The target is the ATP synthase F1 complex delta/epsilon subunit N-terminal domain-containing protein from Candidatus Curtissbacteria.

Target sequence: MAQEPNKNKFYTAVLPPSYKRHLAYSGYVKSLSSTNSEGNFDILPLHENFASIVNGPIVIVDEAGNKREIAVEKALVEASNNLVKVFVEF

Starting minibinder sequence: SMREYLKSQIKIAKKMIEIFENDDEVDELIKLVTNIYIEIPKSWKSDKKDEAFLLLVEIYNTAKKGDFKKLRKLLNKLLKLYKEIIKENQ

Here is the predicted structure of the unmutated complex.
Amino acid sequence: MAQEPNKNKFYTAVLPPSYKRHLAYSGYVKSLSSTNSEGNFDILPLHENFASIVNGPIVIVDEAGNKREIAVEKALVEASNNLVKVFVEF
Amino acid sequence: SMREYLKSQIKIAKKMIEIFENDDEVDELIKLVTNIYIEIPKSWKSDKKDEAFLLLVEIYNTAKKGDFKKLRKLLNKLLKLYKEIIKENQ
């Protein structure tokens, strides 16, 4: 659980669409990237507040540096307080 | 009003916590409490929003493990947070 901002990581959880039962992802990550109507973006630790609807894959780099891709058609991404909340097909 | 709507959804969730007996009923309950979180207006400011989100993540993980006793405790705690958020934004 994220208690304090960290320059190297932030906590994220990707909640599933309503027809699925389990989290798509949860854990500490180094970055989260996706695509919105303005183009590609990256969320890094100690990010400013940010909220966007995304229409491309969510790419997460975990603590070990491994990339993980979560396929989404639409999701809401909300970032604040070094915590990134993702709601797939909201 | 949004306040009255959210209060009614919390009341339904509370009843479902008391009576669920299987994974399908748990899935419906988790969907309901997730939707309550999403529908809380962004304009409502509360320190409890992040706490509620992290608790919701723990609820998903607990339901996956099938620990229904712990799940009831966490769900009741989540509903208490929701009620506090609503009260703070009267």
């Amino acid at each position: 659980m994220a208690q304090e901002p960290n320059k190297n990581k932030f906590y994220t959880a990707v909640l599933p669409p309503s027809y699925k039962r389990h989290l798509a992802y949860s854990g500490y990550v180094k970055s989260l990237s996706s695509t919105n109507s303005e183009g590609n973006f990256d969320i890094l630790p100690l990010h400013e507040n940010f909220a966007s609807i995304v229409n491309g894959p969510i790419v997460i780099v975990d603590e070990a540096g491994n990339k993980r891709e979560i396929a989404v058609e639409k999701a809401l991404v909300e970032a604040s307080n070094n915590l990134v909340k993702v709601f797939v097909e909201f | 009003s949004m306040r009255e709507y959210l209060k009614s959804q919390i009341k339904i969730a509370k009843k479902m916590i008391e009576i669920f007996e299987n994974d399908d009923e748990v899935d419906e309950l988790i969907k309901l409490v997730t939707n309550i979180y999403i529908e809380i207006p962004k304009s409502w400011k509360s320190d409890k929003k992040d706490e509620a989100f992290l608790l919701l993540v723990e609820i998903y993980n607990t339901a996956k493990k099938g620990d229904f006793k712990k799940l009831r405790k966490l769900l009741n705690k989540l509903l208490k947070l929701y009620k506090e958020i609503i009260k703070e934004n009267q």

All structures and changes in binding described here come from computation, not measurement.

The first trial is K45W, at a binder loop position that has no lasting contact with the target. The swap is predicted to render the binder less potent than the starting design, which remains the incumbent. W45 also stays clear of the target, while binder K49 gains a salt bridge to target E78 and binder Y60 meets target R21. These contacts do not explain the loss.

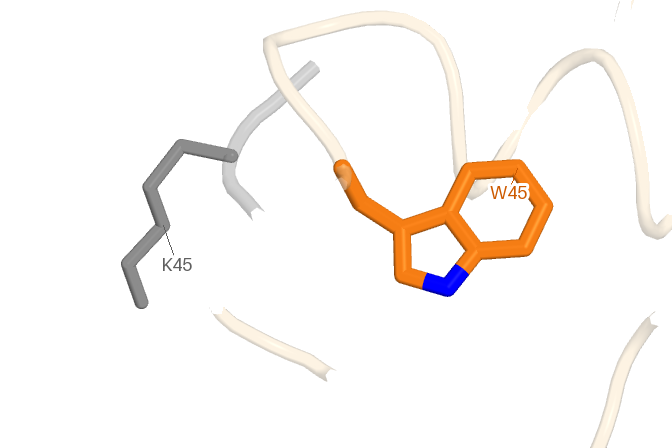
K45W, with the old side chain in gray and the new one in orange; target residues are blue in close-ups, but none is near enough to appear here. Here and below, any dashes link polar atoms that lie close in one sampled model; some don't hold up in repeat predictions, and the text doesn't count them.

The next trial is D24Q+F53E. Binder D24, on helix 2, has no regular partner, whereas F53, on helix 3, lies against the target's strand residues A13, L15, L83, K85 and F87. The predicted effect on binding: a probable large impairment. The variant cannot be placed reliably on the target. The likely cause is a charge on a mostly nonpolar patch, though the two swaps are not separated.

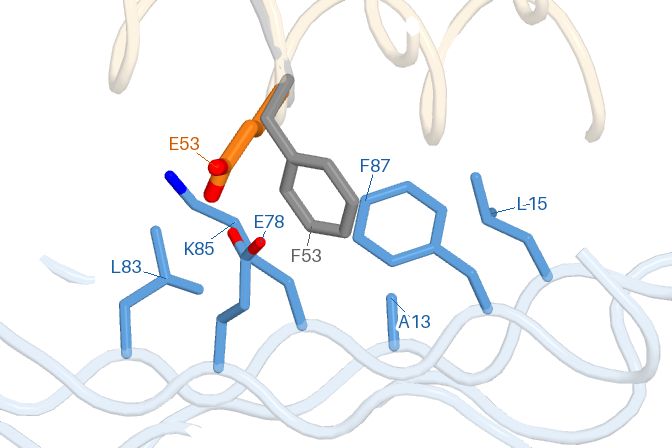
F53E, overlaid on the incumbent's pose, among target A13, L15, L83, K85 and F87.

Y37Q+F53E pairs the same swap at F53 with one at binder Y37, a helix 2 residue that hydrogen-bonds to target K85 and rests on target F87. With the pair introduced, predicted affinity falls steeply, and no dependable complex emerges. Losing both aromatic rings plausibly leaves the target's strands without a matching surface.

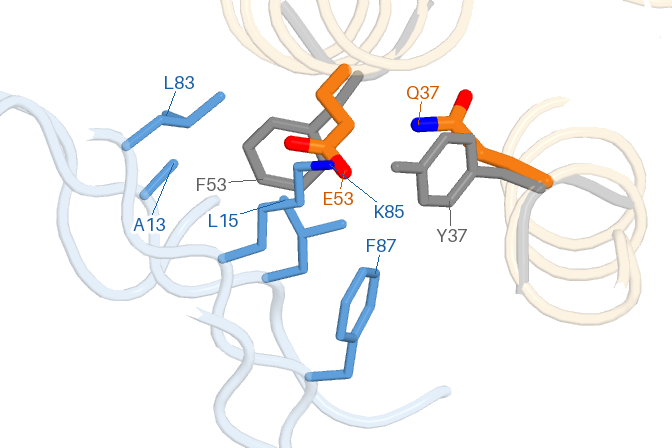
Y37Q+F53E, overlaid on the incumbent's pose, beside target A13, L15, L83, K85 and F87.

In D27S+Y60R, the binder trades D27 on helix 2, salt-bridged to target R21, and Y60 on helix 3, which covers target L15, P16 and L23. The variant is predicted to bind far less strongly than the incumbent, and its position on the target is uncertain. Removing an acid and adding a base near target R21 may cause repulsion, and arginine probably covers leucine and proline less well than a ring does.

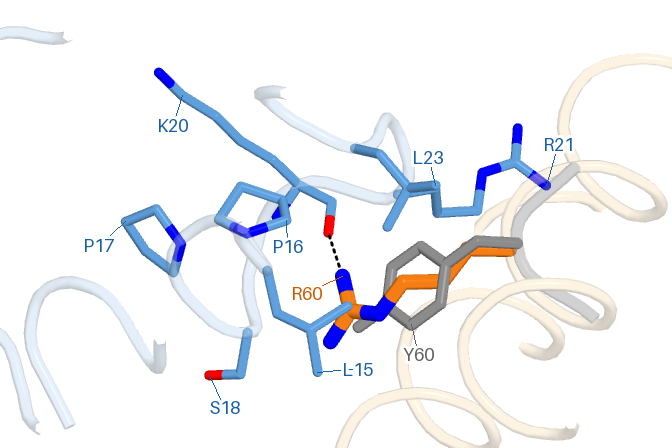
Y60R, with target L15, P16, R21 and L23 nearby.

F53D changes only the binder ring that sits on target A13, L15, L83, K85 and F87. It renders the binder far less potent in the prediction, with no credible bound arrangement. Here the loss belongs to position 53 alone. Aspartate is presumably too short to fill the space and too costly to strip of water.

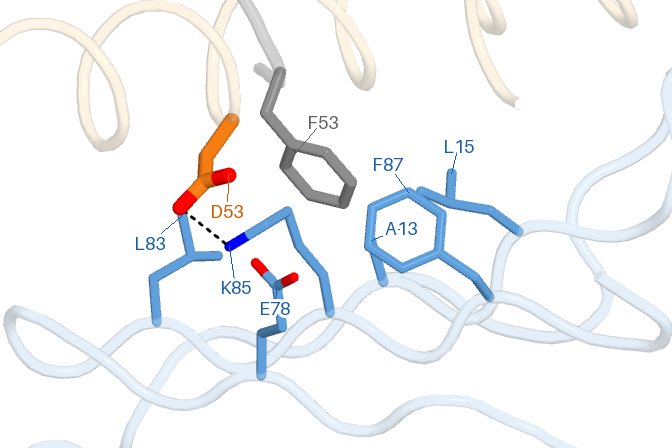
F53D, facing target A13, L15, L83, K85 and F87.

D24E+K64Y lengthens the binder's noncontacting D24 and replaces K64, on helix 3, which leans on target H22. The computed verdict: probable improvement. Binder Y64 lies against both R21 and H22 of the target, and E24 still has no partner. Elsewhere, binder T34 reaches target F87 and binder Y60 reaches target R21. A flat ring suits arginine and histidine neighbors, which may explain the gain, although neither swap is tested alone. The pair is carried forward as the new incumbent.

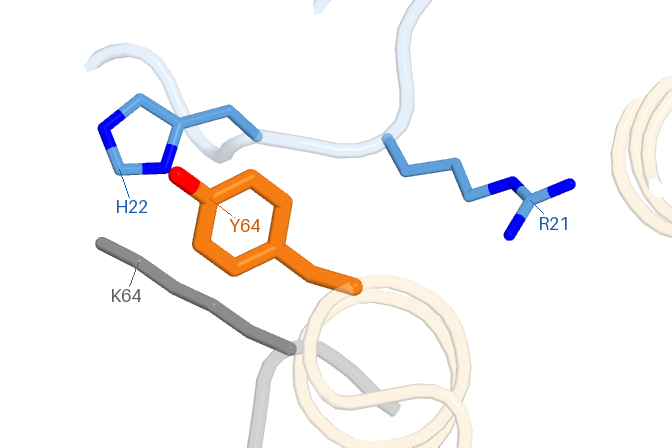
K64Y, next to target R21 and H22.

D50A+F53L alters two binder residues on helix 3. D50 hydrogen-bonds to target N81, touches L83 and forms a salt bridge with K85, while binder F53 covers the adjoining strand patch. With these swaps, predicted affinity drops sharply. A50 only grazes target L83, and L53 retains just target L83 and K85. The binder shifts, losing its K31 contact with target S18 and its Y37 hydrogen bond to target K85. Lost polar anchoring and reduced coverage could both contribute.

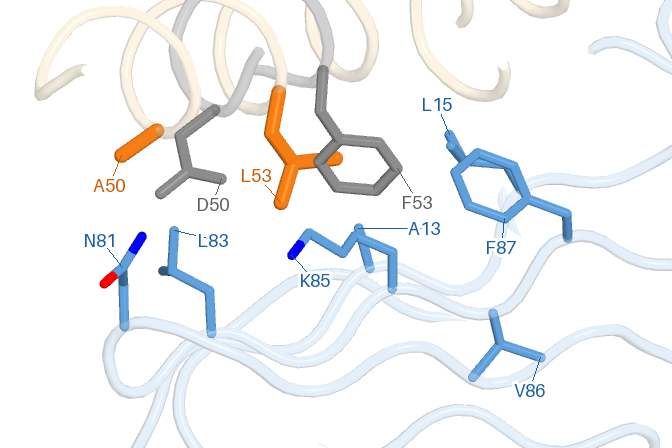
D50A+F53L, with target A13, L15, N81, L83, K85 and F87.

I38N replaces a binder isoleucine on helix 2 that rests against target F87. This variant is expected to bind much more weakly than the incumbent. N38 still reaches F87, but binder T34 no longer does, and binder D23 loses a backbone hydrogen bond to target R21. A polar amide is probably a poor substitute for hydrocarbon beside a phenyl ring, even when the two remain in contact.

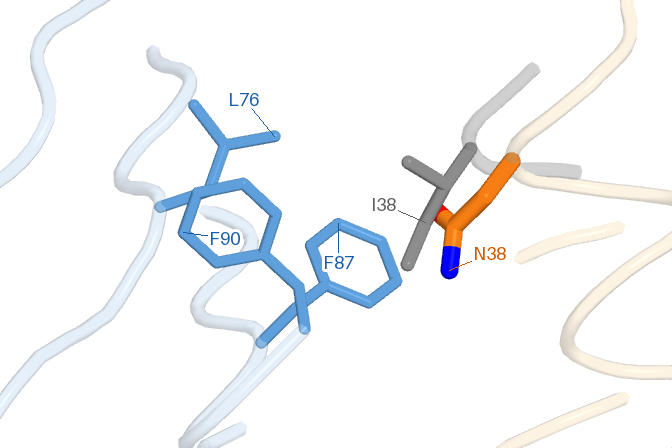
I38N, near target L76, F87 and F90.

I30Y+Y37V falls within the binder's helix 2, where I30 makes no persistent contact and Y37 touches target K85 and F87, hydrogen-bonding to the former. The pair leaves predicted potency about where it was, and the incumbent stays. Y30 meets target R21, V37 keeps only target F87, and binder L56 picks up target L15. Binder D23 and A63 lose backbone hydrogen bonds to target R21, so gains and losses may cancel.

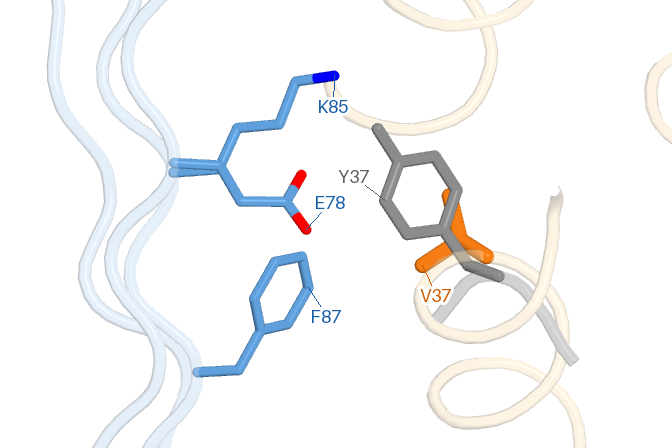
Y37V, beside target E78, K85 and F87.

K31I+D50I puts isoleucine at binder K31, which touches target S18 from helix 2, and at binder D50, the partner of target N81, L83 and K85. The modelled effect: probable severe impairment. I31 still touches S18, but I50 merely rests on N81, without the hydrogen bond or salt bridge. Binder L54 leaves target Y11, while helix 2 gains contacts with target L76 and F90. The added packing seems not to repay the lost polar bonds, though K31I may share the blame.

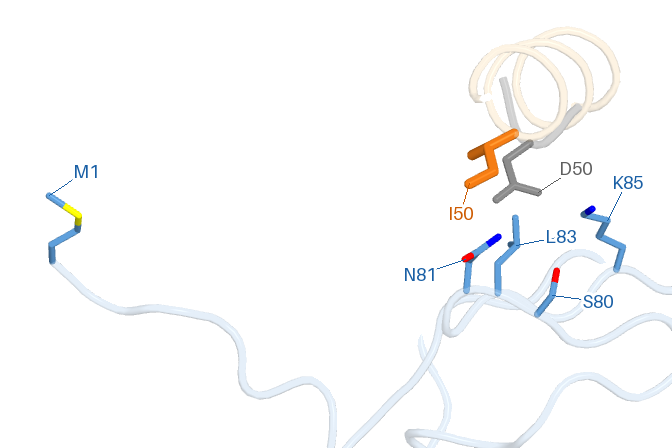
D50I, among target S80, N81, L83 and K85.

F53V+F68Q replaces the binder's F53, on the target's strand patch, and F68, which only brushes target R21 from helix 4. With both introduced, computed affinity falls a long way, and the binder finds no settled placement. Valine is nonpolar but probably too small to span the patch; a contribution from F68Q cannot be excluded.

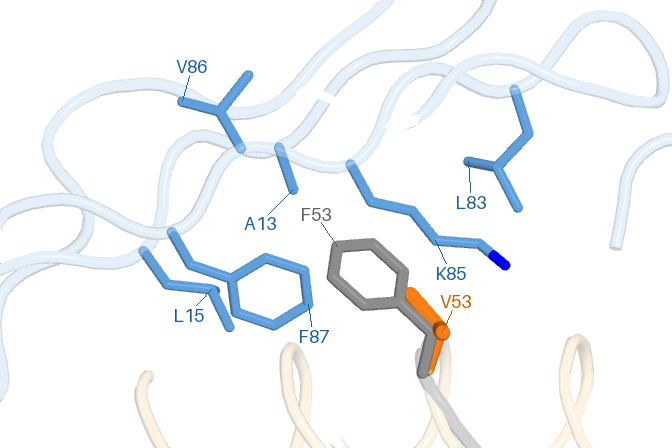
F53V, overlaid on the incumbent's pose, with target A13, L15, L83, K85 and F87.

D23E+D27E lengthens two acids on the binder's helix 2. Both form salt bridges with target R21, and D23 also makes a backbone hydrogen bond to it. The variant is predicted to bind more strongly than the incumbent and takes its place. E23 now makes a backbone hydrogen bond to target Y19, while E27 hydrogen-bonds to target S18 and lies against S18 and Y19. Binder V26 and I30 also close around Y19, as binder V26 and Y60 release R21. Enclosing the target's tyrosine may be worth more than the former salt bridges.

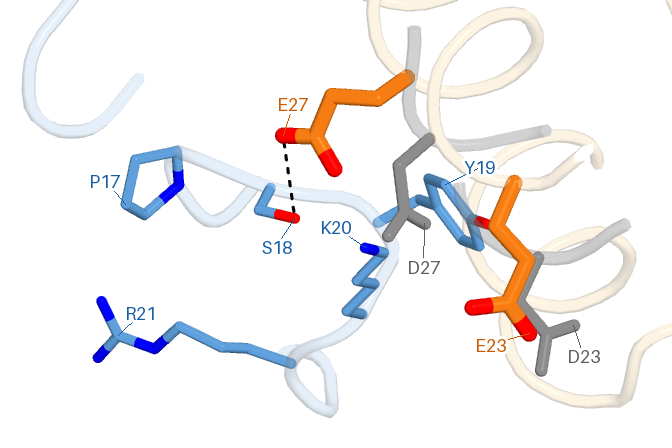
D23E+D27E, along the target loop from P17 to R21.

E18D+E27A shortens binder E18, which makes no contact from helix 1, and binder E27, the partner of target S18 and Y19. The swaps are predicted to render the binder less potent. D18 remains out of contact, and A27 keeps Y19 but loses S18. The missing hydrogen bond is the likeliest reason, although aspartate could also weaken helix 1.

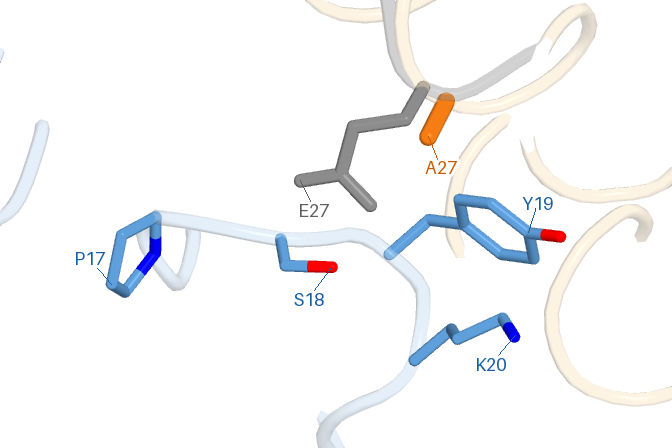
E27A, near target P17, S18, Y19 and K20.

E23W places a large ring at the binder position that makes a backbone hydrogen bond to target Y19. The prediction for binding: probable impairment. W23 keeps that bond and adds packing against Y19, but binder E27 no longer nestles against target S18. The extra bulk may disturb the neighboring fit.

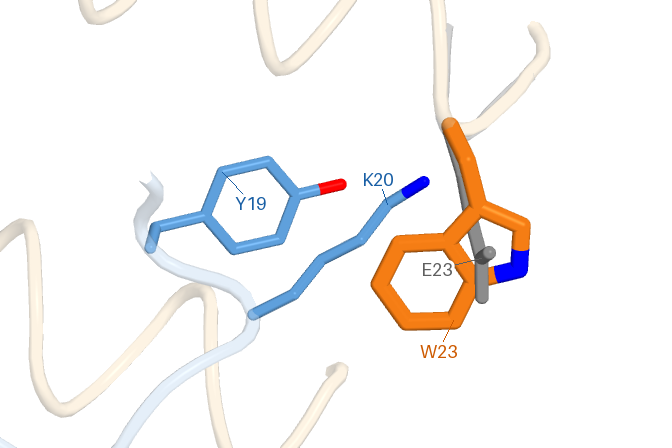
E23W, beside target Y19 and K20.

F53L+A63E changes two residues of the binder's helix 3: F53 on the strand patch and A63, which now touches target Y19. With this pair, predicted affinity plunges, and there is no reliable structure to read contacts from. Leucine may underfill the patch, and glutamate may crowd Y19 with a charge. Either could account for the result.

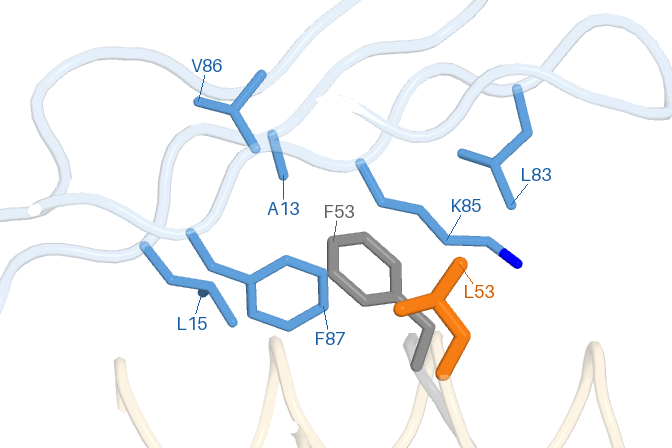
F53L, overlaid on the incumbent's pose, against target A13, L15, L83, K85 and F87.

E23D+E27K restores aspartate at binder position 23, hydrogen-bonded to target Y19, and reverses the charge at position 27, which engages target S18 and Y19. The variant is computed to bind far less strongly than the incumbent. D23 keeps the backbone bond and adds a further hydrogen bond to Y19 and a salt bridge to target K20, while K27 touches only Y19. As with alanine at 27, the S18 bond is gone, and a lysine may also be unwelcome near the target's basic K20 and R21.

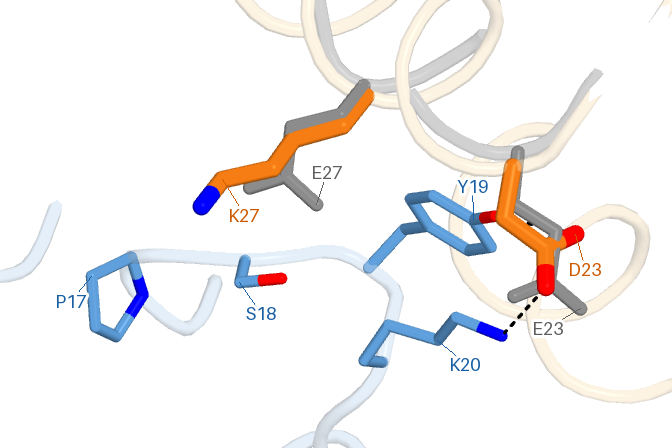
E23D+E27K, with target P17, S18, Y19 and K20.

Y37H exchanges the binder tyrosine that hydrogen-bonds to target K85 and lies against K85 and F87. The swap renders the binder more potent in the prediction and joins the incumbent. H37 keeps only the F87 contact, so the contacts do not explain the gain. A smaller ring may simply fit better, and the bond to K85 appears dispensable, as the I30Y+Y37V trial also suggests.

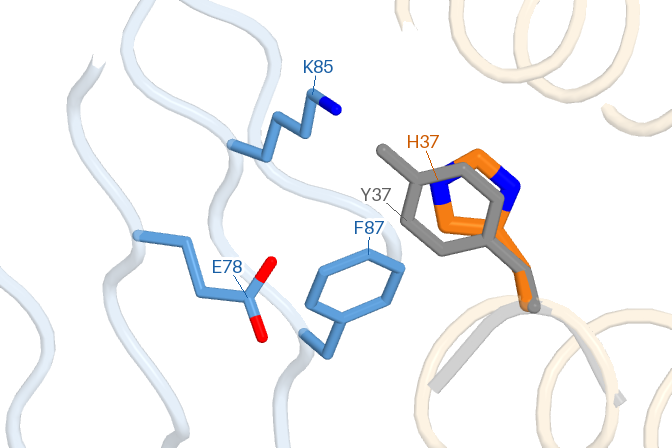
Y37H, next to target E78, K85 and F87.

D50E+Y64K lengthens the binder acid held by target N81, L83 and K85, and returns lysine to position 64, where tyrosine lies along target K20, R21 and H22. The predicted result: probable heavy impairment, with no trustworthy placement on the target. Glutamate keeps the charge but may overshoot its partners, while lysine gives up the ring and brings positive charge to a basic loop. The trial does not separate these effects.

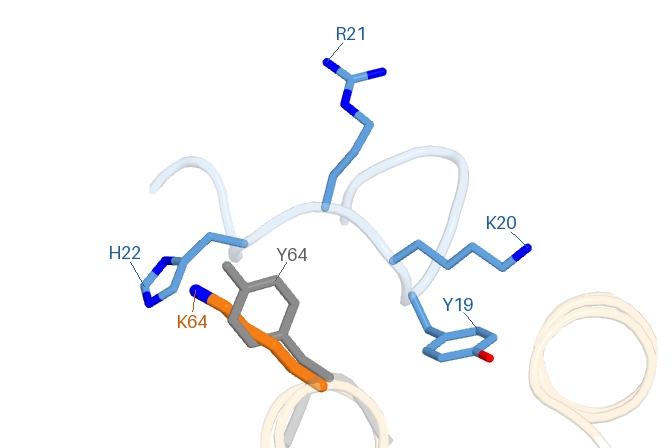
Y64K, overlaid on the incumbent's pose, by target Y19, K20, R21 and H22.

The best design overall carries D23E+D24E+D27E+Y37H+K64Y. It is predicted to bind far better than the starting design, and its interface is modelled with confidence.

Final sequence: SMREYLKSQIKIAKKMIEIFENEEEVEELIKLVTNIHIEIPKSWKSDKKDEAFLLLVEIYNTAYKGDFKKLRKLLNKLLKLYKEIIKENQ

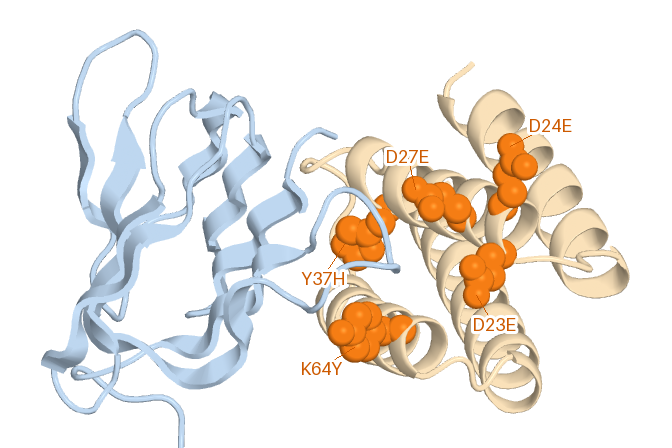
The final complex, with the target in pale blue, the binder in pale orange and the side chains that differ from the start as orange spheres.

On the target's strands, the predictions favor broad nonpolar coverage with a polar edge. Binder F53 spans target A13, L15, L83, K85 and F87, and every variant with an acid or a smaller aliphatic residue there fares far worse, although only F53D is tested alone. Beside target F87, binder position 38 does better with isoleucine than with a polar amide, and position 37 does better with histidine than with tyrosine. Binder position 50 appears to need a short acid for target N81 and K85, since alanine, isoleucine and glutamate all lose, each alongside another swap.

At the target's loop from P16 to L23, the predictions favor surrounding Y19 with binder V26, I30, Y60 and a small A63. They also favor glutamates at binder positions 23 and 27, the latter reaching target S18, and tyrosine at 64 against target K20, R21 and H22, though these preferences rest mostly on paired swaps. They argue against positive charge at binder positions 27, 60 and 64, and against tryptophan at 23 or 45, even where it comes with extra contacts.